Target, a cullin N-terminal domain-containing protein from green plants: MTTHERKTVDLEEGWAFMQKGITKLKNILEGKPEPQFSSEDYMMLYTTIYNMCTQKPPHDYSQQLYDKYRESFEEYISSMVLPSLREKHDEFMLRELVKRWSNHKVMVRWLSRFFHYLDRYFISRRSLLALREVGLSCFRDLVRNQRESKKCSHFLART

Starting nanobody, numbered sequentially along its chain: QVQLVESGGGLVRPGGSLRLSCAASGSSIIYMEMGWYRQAPGKQRELVARIFIPGRTDYADSVKGRFTISRDNAKNAVYLQMNSLKPEDTAVYYCNAYDILSDEGDYWGQGTQVTVSS

This is the structural model for those sequences.
Amino acid sequence: MTTHERKTVDLEEGWAFMQKGITKLKNILEGKPEPQFSSEDYMMLYTTIYNMCTQKPPHDYSQQLYDKYRESFEEYISSMVLPSLREKHDEFMLRELVKRWSNHKVMVRWLSRFFHYLDRYFISRRSLLALREVGLSCFRDLVRNQRESKKCSHFLART
Amino acid sequence: QVQLVESGGGLVRPGGSLRLSCAASGSSIIYMEMGWYRQAPGKQRELVARIFIPGRTDYADSVKGRFTISRDNAKNAVYLQMNSLKPEDTAVYYCNAYDILSDEGDYWGQGTQVTVSS
């Protein structure tokens, strides 16, 4: 067994790679033509997060990646979900909300898999919310804060 | 459906060695975090060793320097080399797999008994 000195992965470079995967996921959720994620794609995305979280200090980026995980949902909700809800009224807005919530749960499932190392090895050692709860609460909080109907608030309270 | 079958357990004197094997079937382990856990009578199951997909290993403090986890993706198998065994290592040893691509949780083997006794 040979010993190799592992090169430090820069946060900006590693995140740029992650952004390509996140953009692909967003395109799939919006119904755009994209190839499905292969097992190798998942492994590379997971490994990129893993490498950035297991580097020697000060290059352990676990906290920054936890924040970027949350920010990815906030960006998507603000740029895509909220505008689509504002375009609709009454029962059509509620139908859109149900659709967007369903898509959001899929996004949470996929992103939390990419960032799985944080759940198993970073979050559990701290008093932090698990990644699934971070992702789900982002939707509830942002949509509730921008709500234009009591029906939105009622639906969100049920989720 | 992933199935895990452990082997290589047995009775050994203190200071002896054993090599546990875990054969996986039903899916490739290349995308799985693999591990060994153990459970002594009256105690809770505890992590012994884990090997990540990139190859990093983690060990319980009580076994560091004595036990070595390894994987052979071509044979779809994981191993635990146990050296300098102590009576405190007596337990049922379980193979564990976590598929990073799935929401189905962990897969467990049925276990193999290791007894370290004079």

All structures and binding outcomes here are predictions, with no measured affinities behind them.

## Trial 1

Q: What happens when the binder takes F52→L in CDR2 and D103→L in CDR3?

A: Computed binding goes up, and this becomes the working design. F52 lay against target Y50; in a shifted pose, L52 also reaches Y46 and T47. D103 formed salt bridges with target R109 and R113, whereas L103 rests against R113 and H116. Nonpolar contact may make up for the lost charge pairing, though neither change can be credited alone.

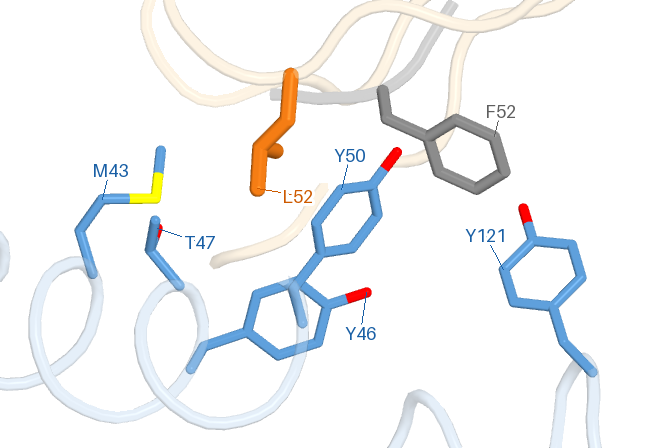
F52→L near target Y46, T47 and Y50, with the old side chain gray, the new one orange and target residues blue. Here and below, any dashes link polar atoms that lie close in one sampled model; the discussion ignores those that don't recur across predictions.

## Trial 2

Q: Can lysine replace two CDR2 arginines, through R50→K and R56→K?

A: Computed binding goes down, and the model cannot place the binder reliably. Binder R50 hydrogen-bonded to target Y50 and touched Y121, while R56 lay against target R6. Lysine keeps the charge but lacks arginine's flat, hydrogen-bonding tip, which may matter at either position.

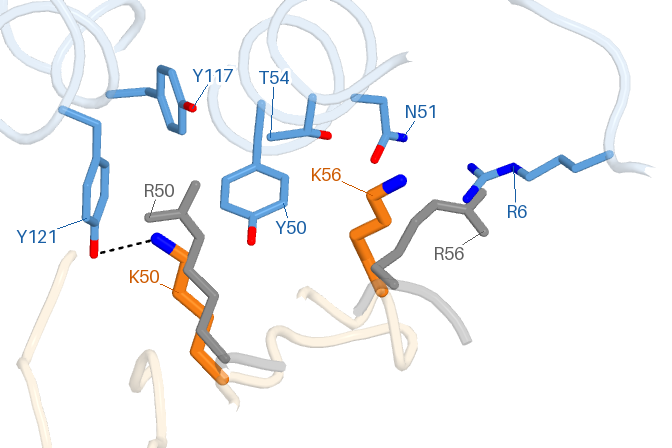
R50→K and R56→K near target R6, Y50 and Y121.

## Trial 3

Q: How does Y98→E in CDR3 fare?

A: Down goes computed binding, leaving the pose uncertain. Binder Y98 hydrogen-bonded to target H116 and leaned on both H116 and R120. Glutamate could pair with that arginine, but in this design the ring's contacts seem to be worth more.

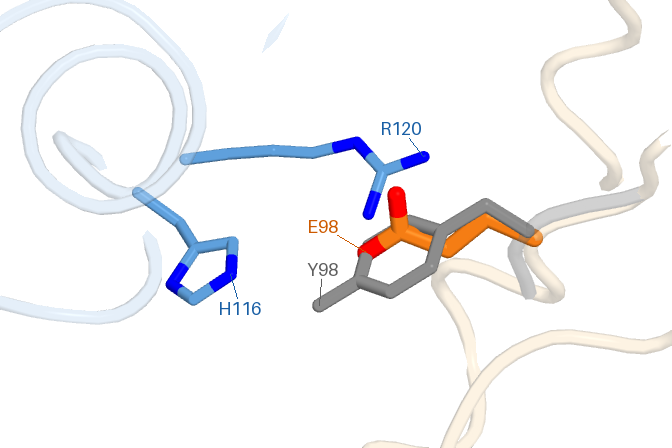
Overlay showing Y98→E beside target H116 and R120.

## Trial 4

Q: What about R50→P in CDR2 with Y98→H in CDR3?

A: Computed binding goes down sharply, with no dependable pose. Proline cannot supply binder R50's hydrogen bond to target Y50 and may distort the strand. Histidine is shorter than the tyrosine that reached target H116 and R120. Either could be responsible.

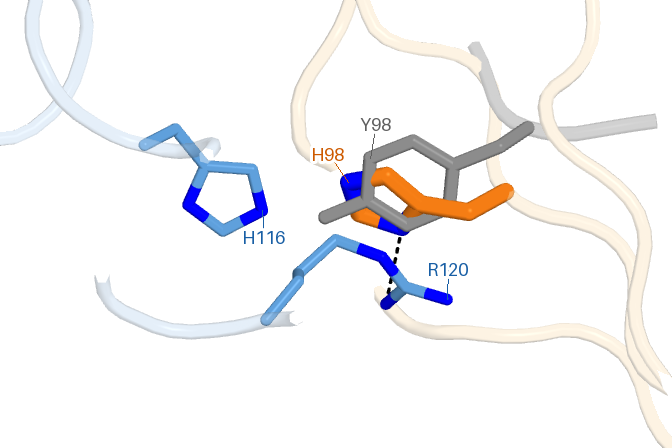
Y98→H beside target H116 and R120.

## Trial 5

Q: What does I100→P do in CDR3?

A: It sends computed binding down, and the binder's placement becomes unclear. I100 nestled against target Y42, M43 and Y46, and its backbone hydrogen-bonded to Y42. Proline has no backbone NH and restricts the loop, so it probably disturbs this fit.

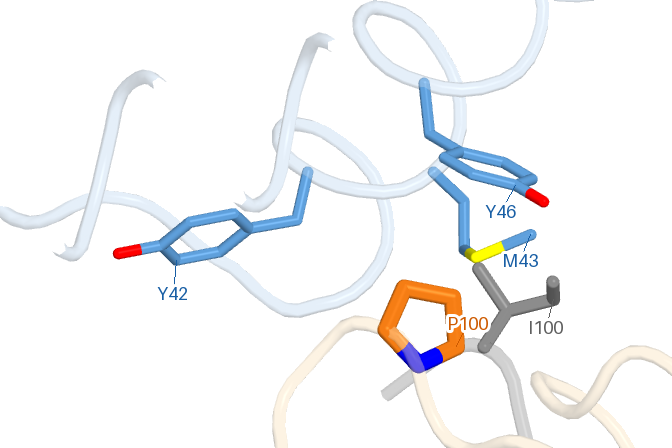
I100→P near target Y42, M43 and Y46.

## Trial 6

Q: What follows from E33→D in CDR1 and D99→S in CDR3?

A: Computed binding goes up a great deal, and both changes join the working design. Binder E33 hydrogen-bonded to target Y50 and Y121 and formed a salt bridge with R120. The shorter D33 keeps that bridge but bonds to Y46 instead. D99 had no lasting contact, and S99 only grazes target R113. The pose shifts, bringing binder L52 against target Y121. A shorter acid or one less unpaired charge may improve the seating; the trial cannot separate them.

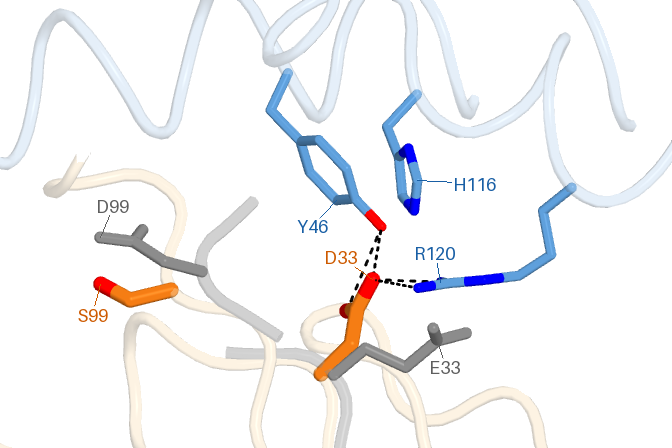
Overlay showing E33→D and D99→S with target Y46, H116 and R120.

## Trial 7

Q: On this background, what does Y98→E do?

A: Computed binding goes up, so the working design adopts E98. The tyrosine lay against target R113 and H116. Glutamate preserves its hydrogen bond to H116 and adds a salt bridge with R120, while binder I100 gains contact with R113. The same change lost ground in trial 3. Perhaps the shifted pose, or removal of the neighboring acid D99, now lets a negative charge pay off.

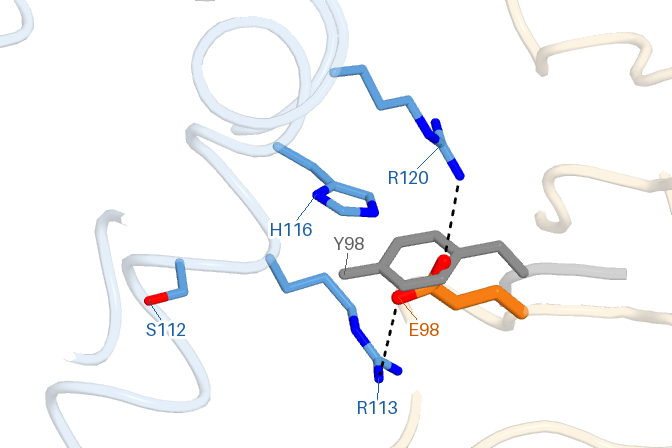
Y98→E near target R113, H116 and R120.

## Trial 8

Q: How does the design respond to Y31→N in CDR1?

A: Computed binding goes far down, and no convincing pose emerges. Binder Y31 covered target S39 and M43. Small, polar asparagine probably cannot replace a broad ring against methionine.

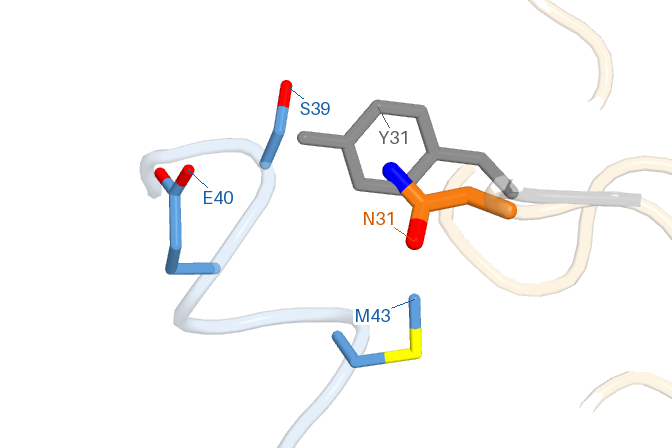
Overlay showing Y31→N near target S39, E40 and M43.

## Trial 9

Q: What comes of S102→E in CDR3?

A: Computed binding holds about level, and the working design keeps S102, whose backbone hydrogen-bonds to target R113. E102 merely brushes W110 and R113. Binder L103 now makes a backbone bond to R113, and binder E104 pairs with target R109, so the contacts seem to be traded without net gain.

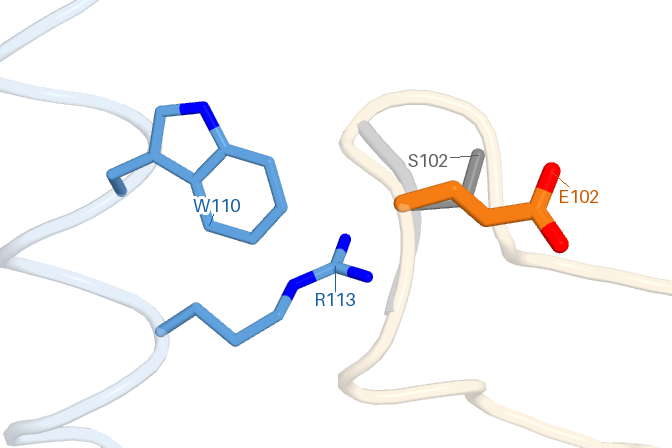
S102→E beside target W110 and R113.

## Trial 10

Q: Suppose L52→S in CDR2 accompanies I100→F in CDR3?

A: The pair takes computed binding steeply down, without a trustworthy pose. Binder L52 touched target Y121, and I100 fitted among Y42, M43, Y46 and R113. Serine may offer too little nonpolar surface, phenylalanine too much bulk, or both.

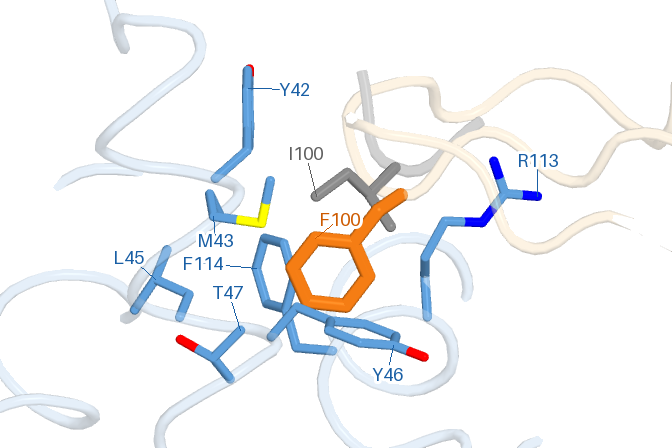
Overlay showing I100→F among target Y42, M43, Y46 and R113.

## Trial 11

Q: What is the effect of D33→S in CDR1 with L103→K in CDR3?

A: Computed binding goes down heavily, and the pose is unresolved. Serine removes the charge with which binder D33 paired with target R120. L103 by now lies against target R109 and W110, where lysine would bring a positive charge close to an arginine. Both are plausible costs.

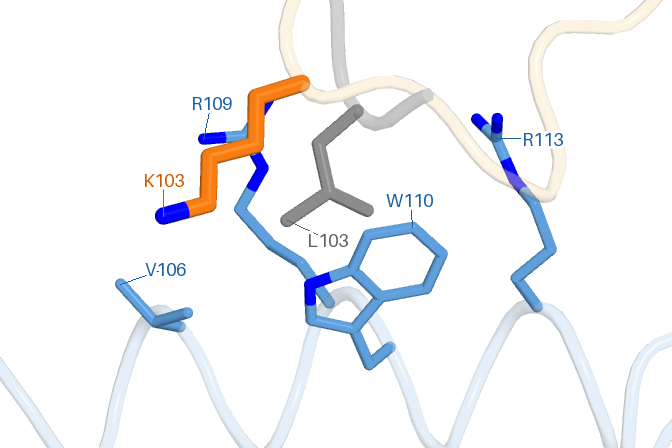
Overlay showing L103→K near target R109, W110 and R113.

## Trial 12

Q: And if D33→S comes with S102→P in CDR3?

A: Again computed binding goes a long way down, with no settled placement. Besides losing the acid facing target R120, the binder takes a proline that could upset the backbone bond from position 102 to target R113. Serine 33 is common to this trial and the previous one, but is untested alone.

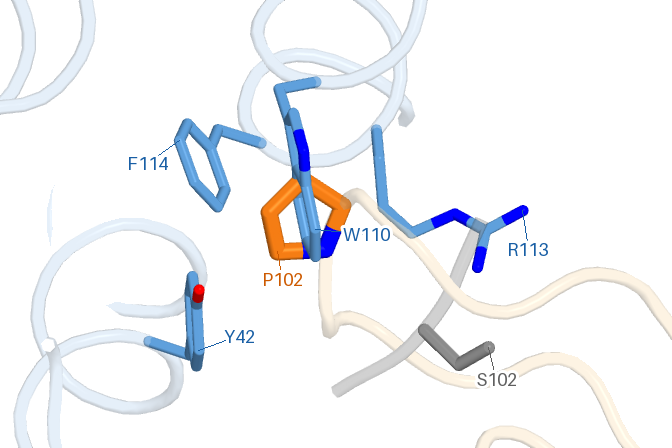
Overlay showing S102→P near target W110 and R113.

## Trial 13

Q: How do D33→F in CDR1 and L101→S in CDR3 work out?

A: They drive computed binding far down, leaving the pose in doubt. Phenylalanine can reproduce neither D33's hydrogen bond to target Y46 nor its salt bridge with R120. Serine also removes most of the side chain that binder L101 laid against target S39 and Y42. Either loss might explain the result.

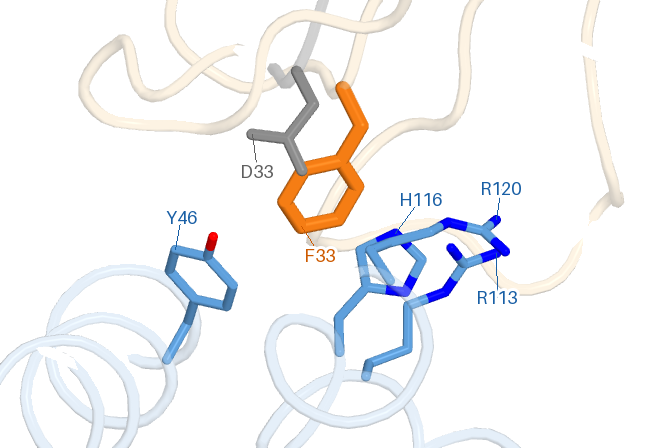
D33→F near target Y46, H116 and R120.

## Trial 14

Q: Does I100→L in CDR3 make a difference?

A: Computed binding goes down sharply. Leucine touches the same target residues as isoleucine, Y42, M43, Y46 and R113, so the contacts do not explain it. Isoleucine branches closer to the backbone, which may suit the site or steady the loop.

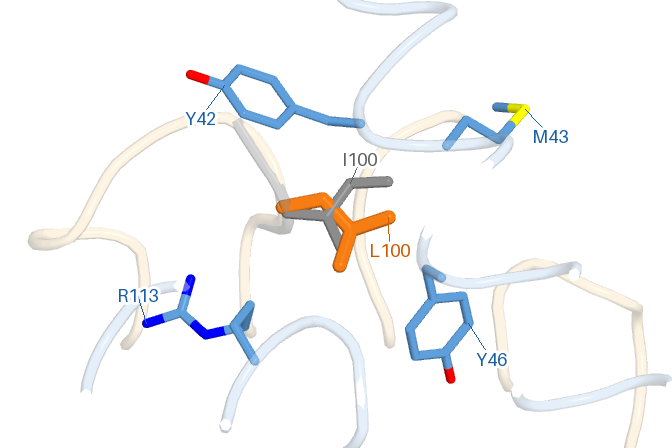
I100→L among target Y42, M43, Y46 and R113.

## Trial 15

Q: What happens with L52→G in CDR2 and L103→G in CDR3?

A: Far down goes computed binding, and the model finds no firm pose. The leucines lay against target Y121 and against R109 and W110, respectively. Glycine removes both side chains and may also loosen the loops.

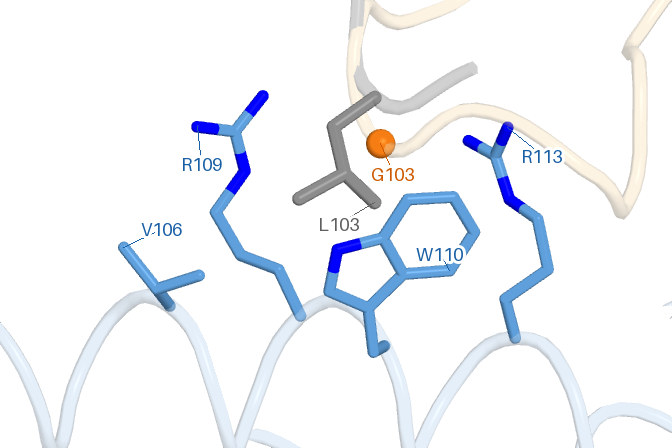
Overlay showing L103→G near target R109 and W110.

## Trial 16

Q: Where do R56→P in CDR2 and S99→N in CDR3 lead?

A: Computed binding goes down markedly, with the binder's position uncertain. R56 rested on target Y121, and the backbone of S99 hydrogen-bonded to target R113. Proline may lose the first contact or bend CDR2, while the larger asparagine may crowd the second.

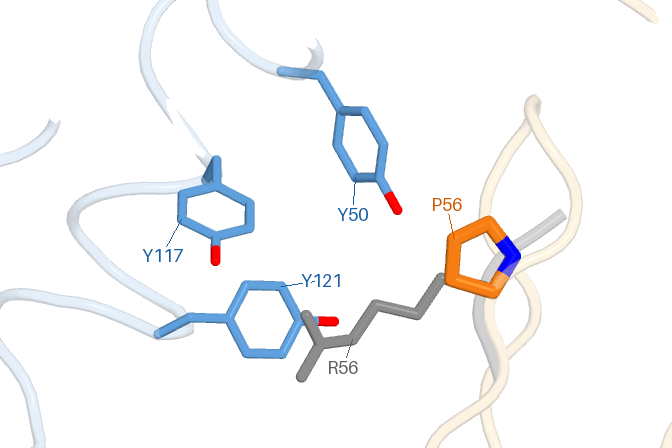
Overlay showing R56→P near target Y50, Y117 and Y121.

## Trial 17

Q: What results from R50→Y in CDR2 and L103→A in CDR3?

A: Computed binding stays about the same, and the working design stands. Binder R50 sat against the like-charged target R120; tyrosine contacts R120 and H116 without that repulsion. A103 retains the backbone bond to target R109 and still touches W110. Meanwhile, binder D33 loses its salt bridge with R120 but bonds to H116, and binder D58 loses its bond to target Y121. Gains and losses may cancel.

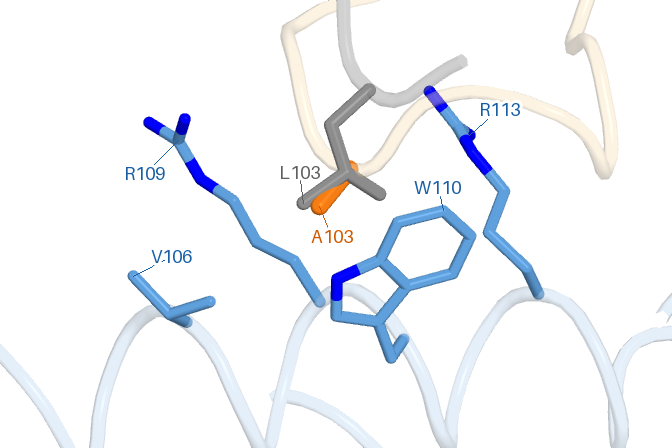
L103→A near target R109 and W110.

## Trial 18

Q: What do D33→R in CDR1 and I53→L in CDR2 bring?

A: Computed binding goes down a long way, and the binder adopts a different pose. D33 engaged target Y46 and R120, while I53 lay on M43 and Y46. Now R33 pairs with target E13 and bonds to the backbone of T8, and L53 also touches E13. Repulsion from R120 may displace the binder, although I53→L could contribute.

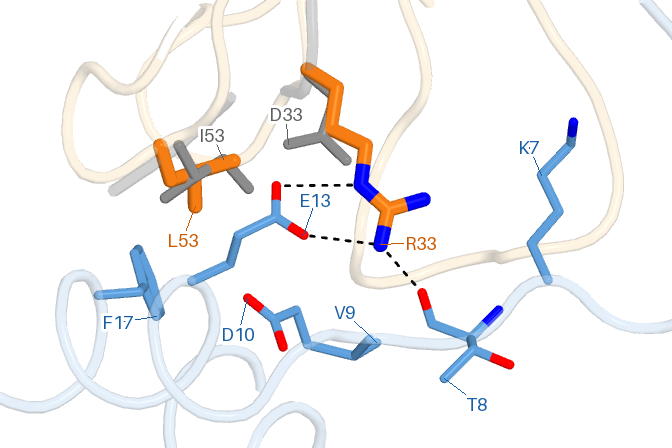
Overlay showing D33→R and I53→L with target T8 and E13.

## What the target wants

The best design overall comes from trial 7 and carries E33→D, F52→L, Y98→E, D99→S and D103→L. Its computed binding is far above the start, with a confidently modelled interface.

Final sequence: QVQLVESGGGLVRPGGSLRLSCAASGSSIIYMDMGWYRQAPGKQRELVARILIPGRTDYADSVKGRFTISRDNAKNAVYLQMNSLKPEDTAVYYCNAESILSLEGDYWGQGTQVTVSS

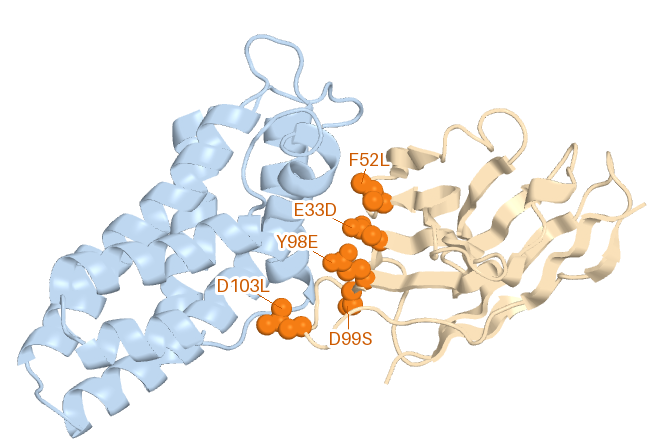
The final complex, with the target pale blue, the binder pale orange and side chains differing from the start as orange spheres.

The predictions favor nonpolar cover for the target's helical patch of S39, Y42, M43 and Y46, supplied by binder Y31, I53, I100 and L101. Single changes support a large ring at 31 and isoleucine specifically at 100. Binder L52, R56 and D58 gather around target Y121.

Facing target R120, they favor a short acid at binder 33 and glutamate at 98, the latter helping only once D33 and S99 are present. Target R109 and R113 are met by backbone hydrogen bonds from binder 99, 102 and 103, with serine at 99 and leucine at 103 against target W110. There is some latitude: glutamate at 102 is tolerated, as is alanine at 103 together with tyrosine at 50.

The predictions disfavor prolines at the contacting positions tried, serine or glycine in place of the interface leucines, and nonacidic residues at 33, though most of that evidence comes from paired changes.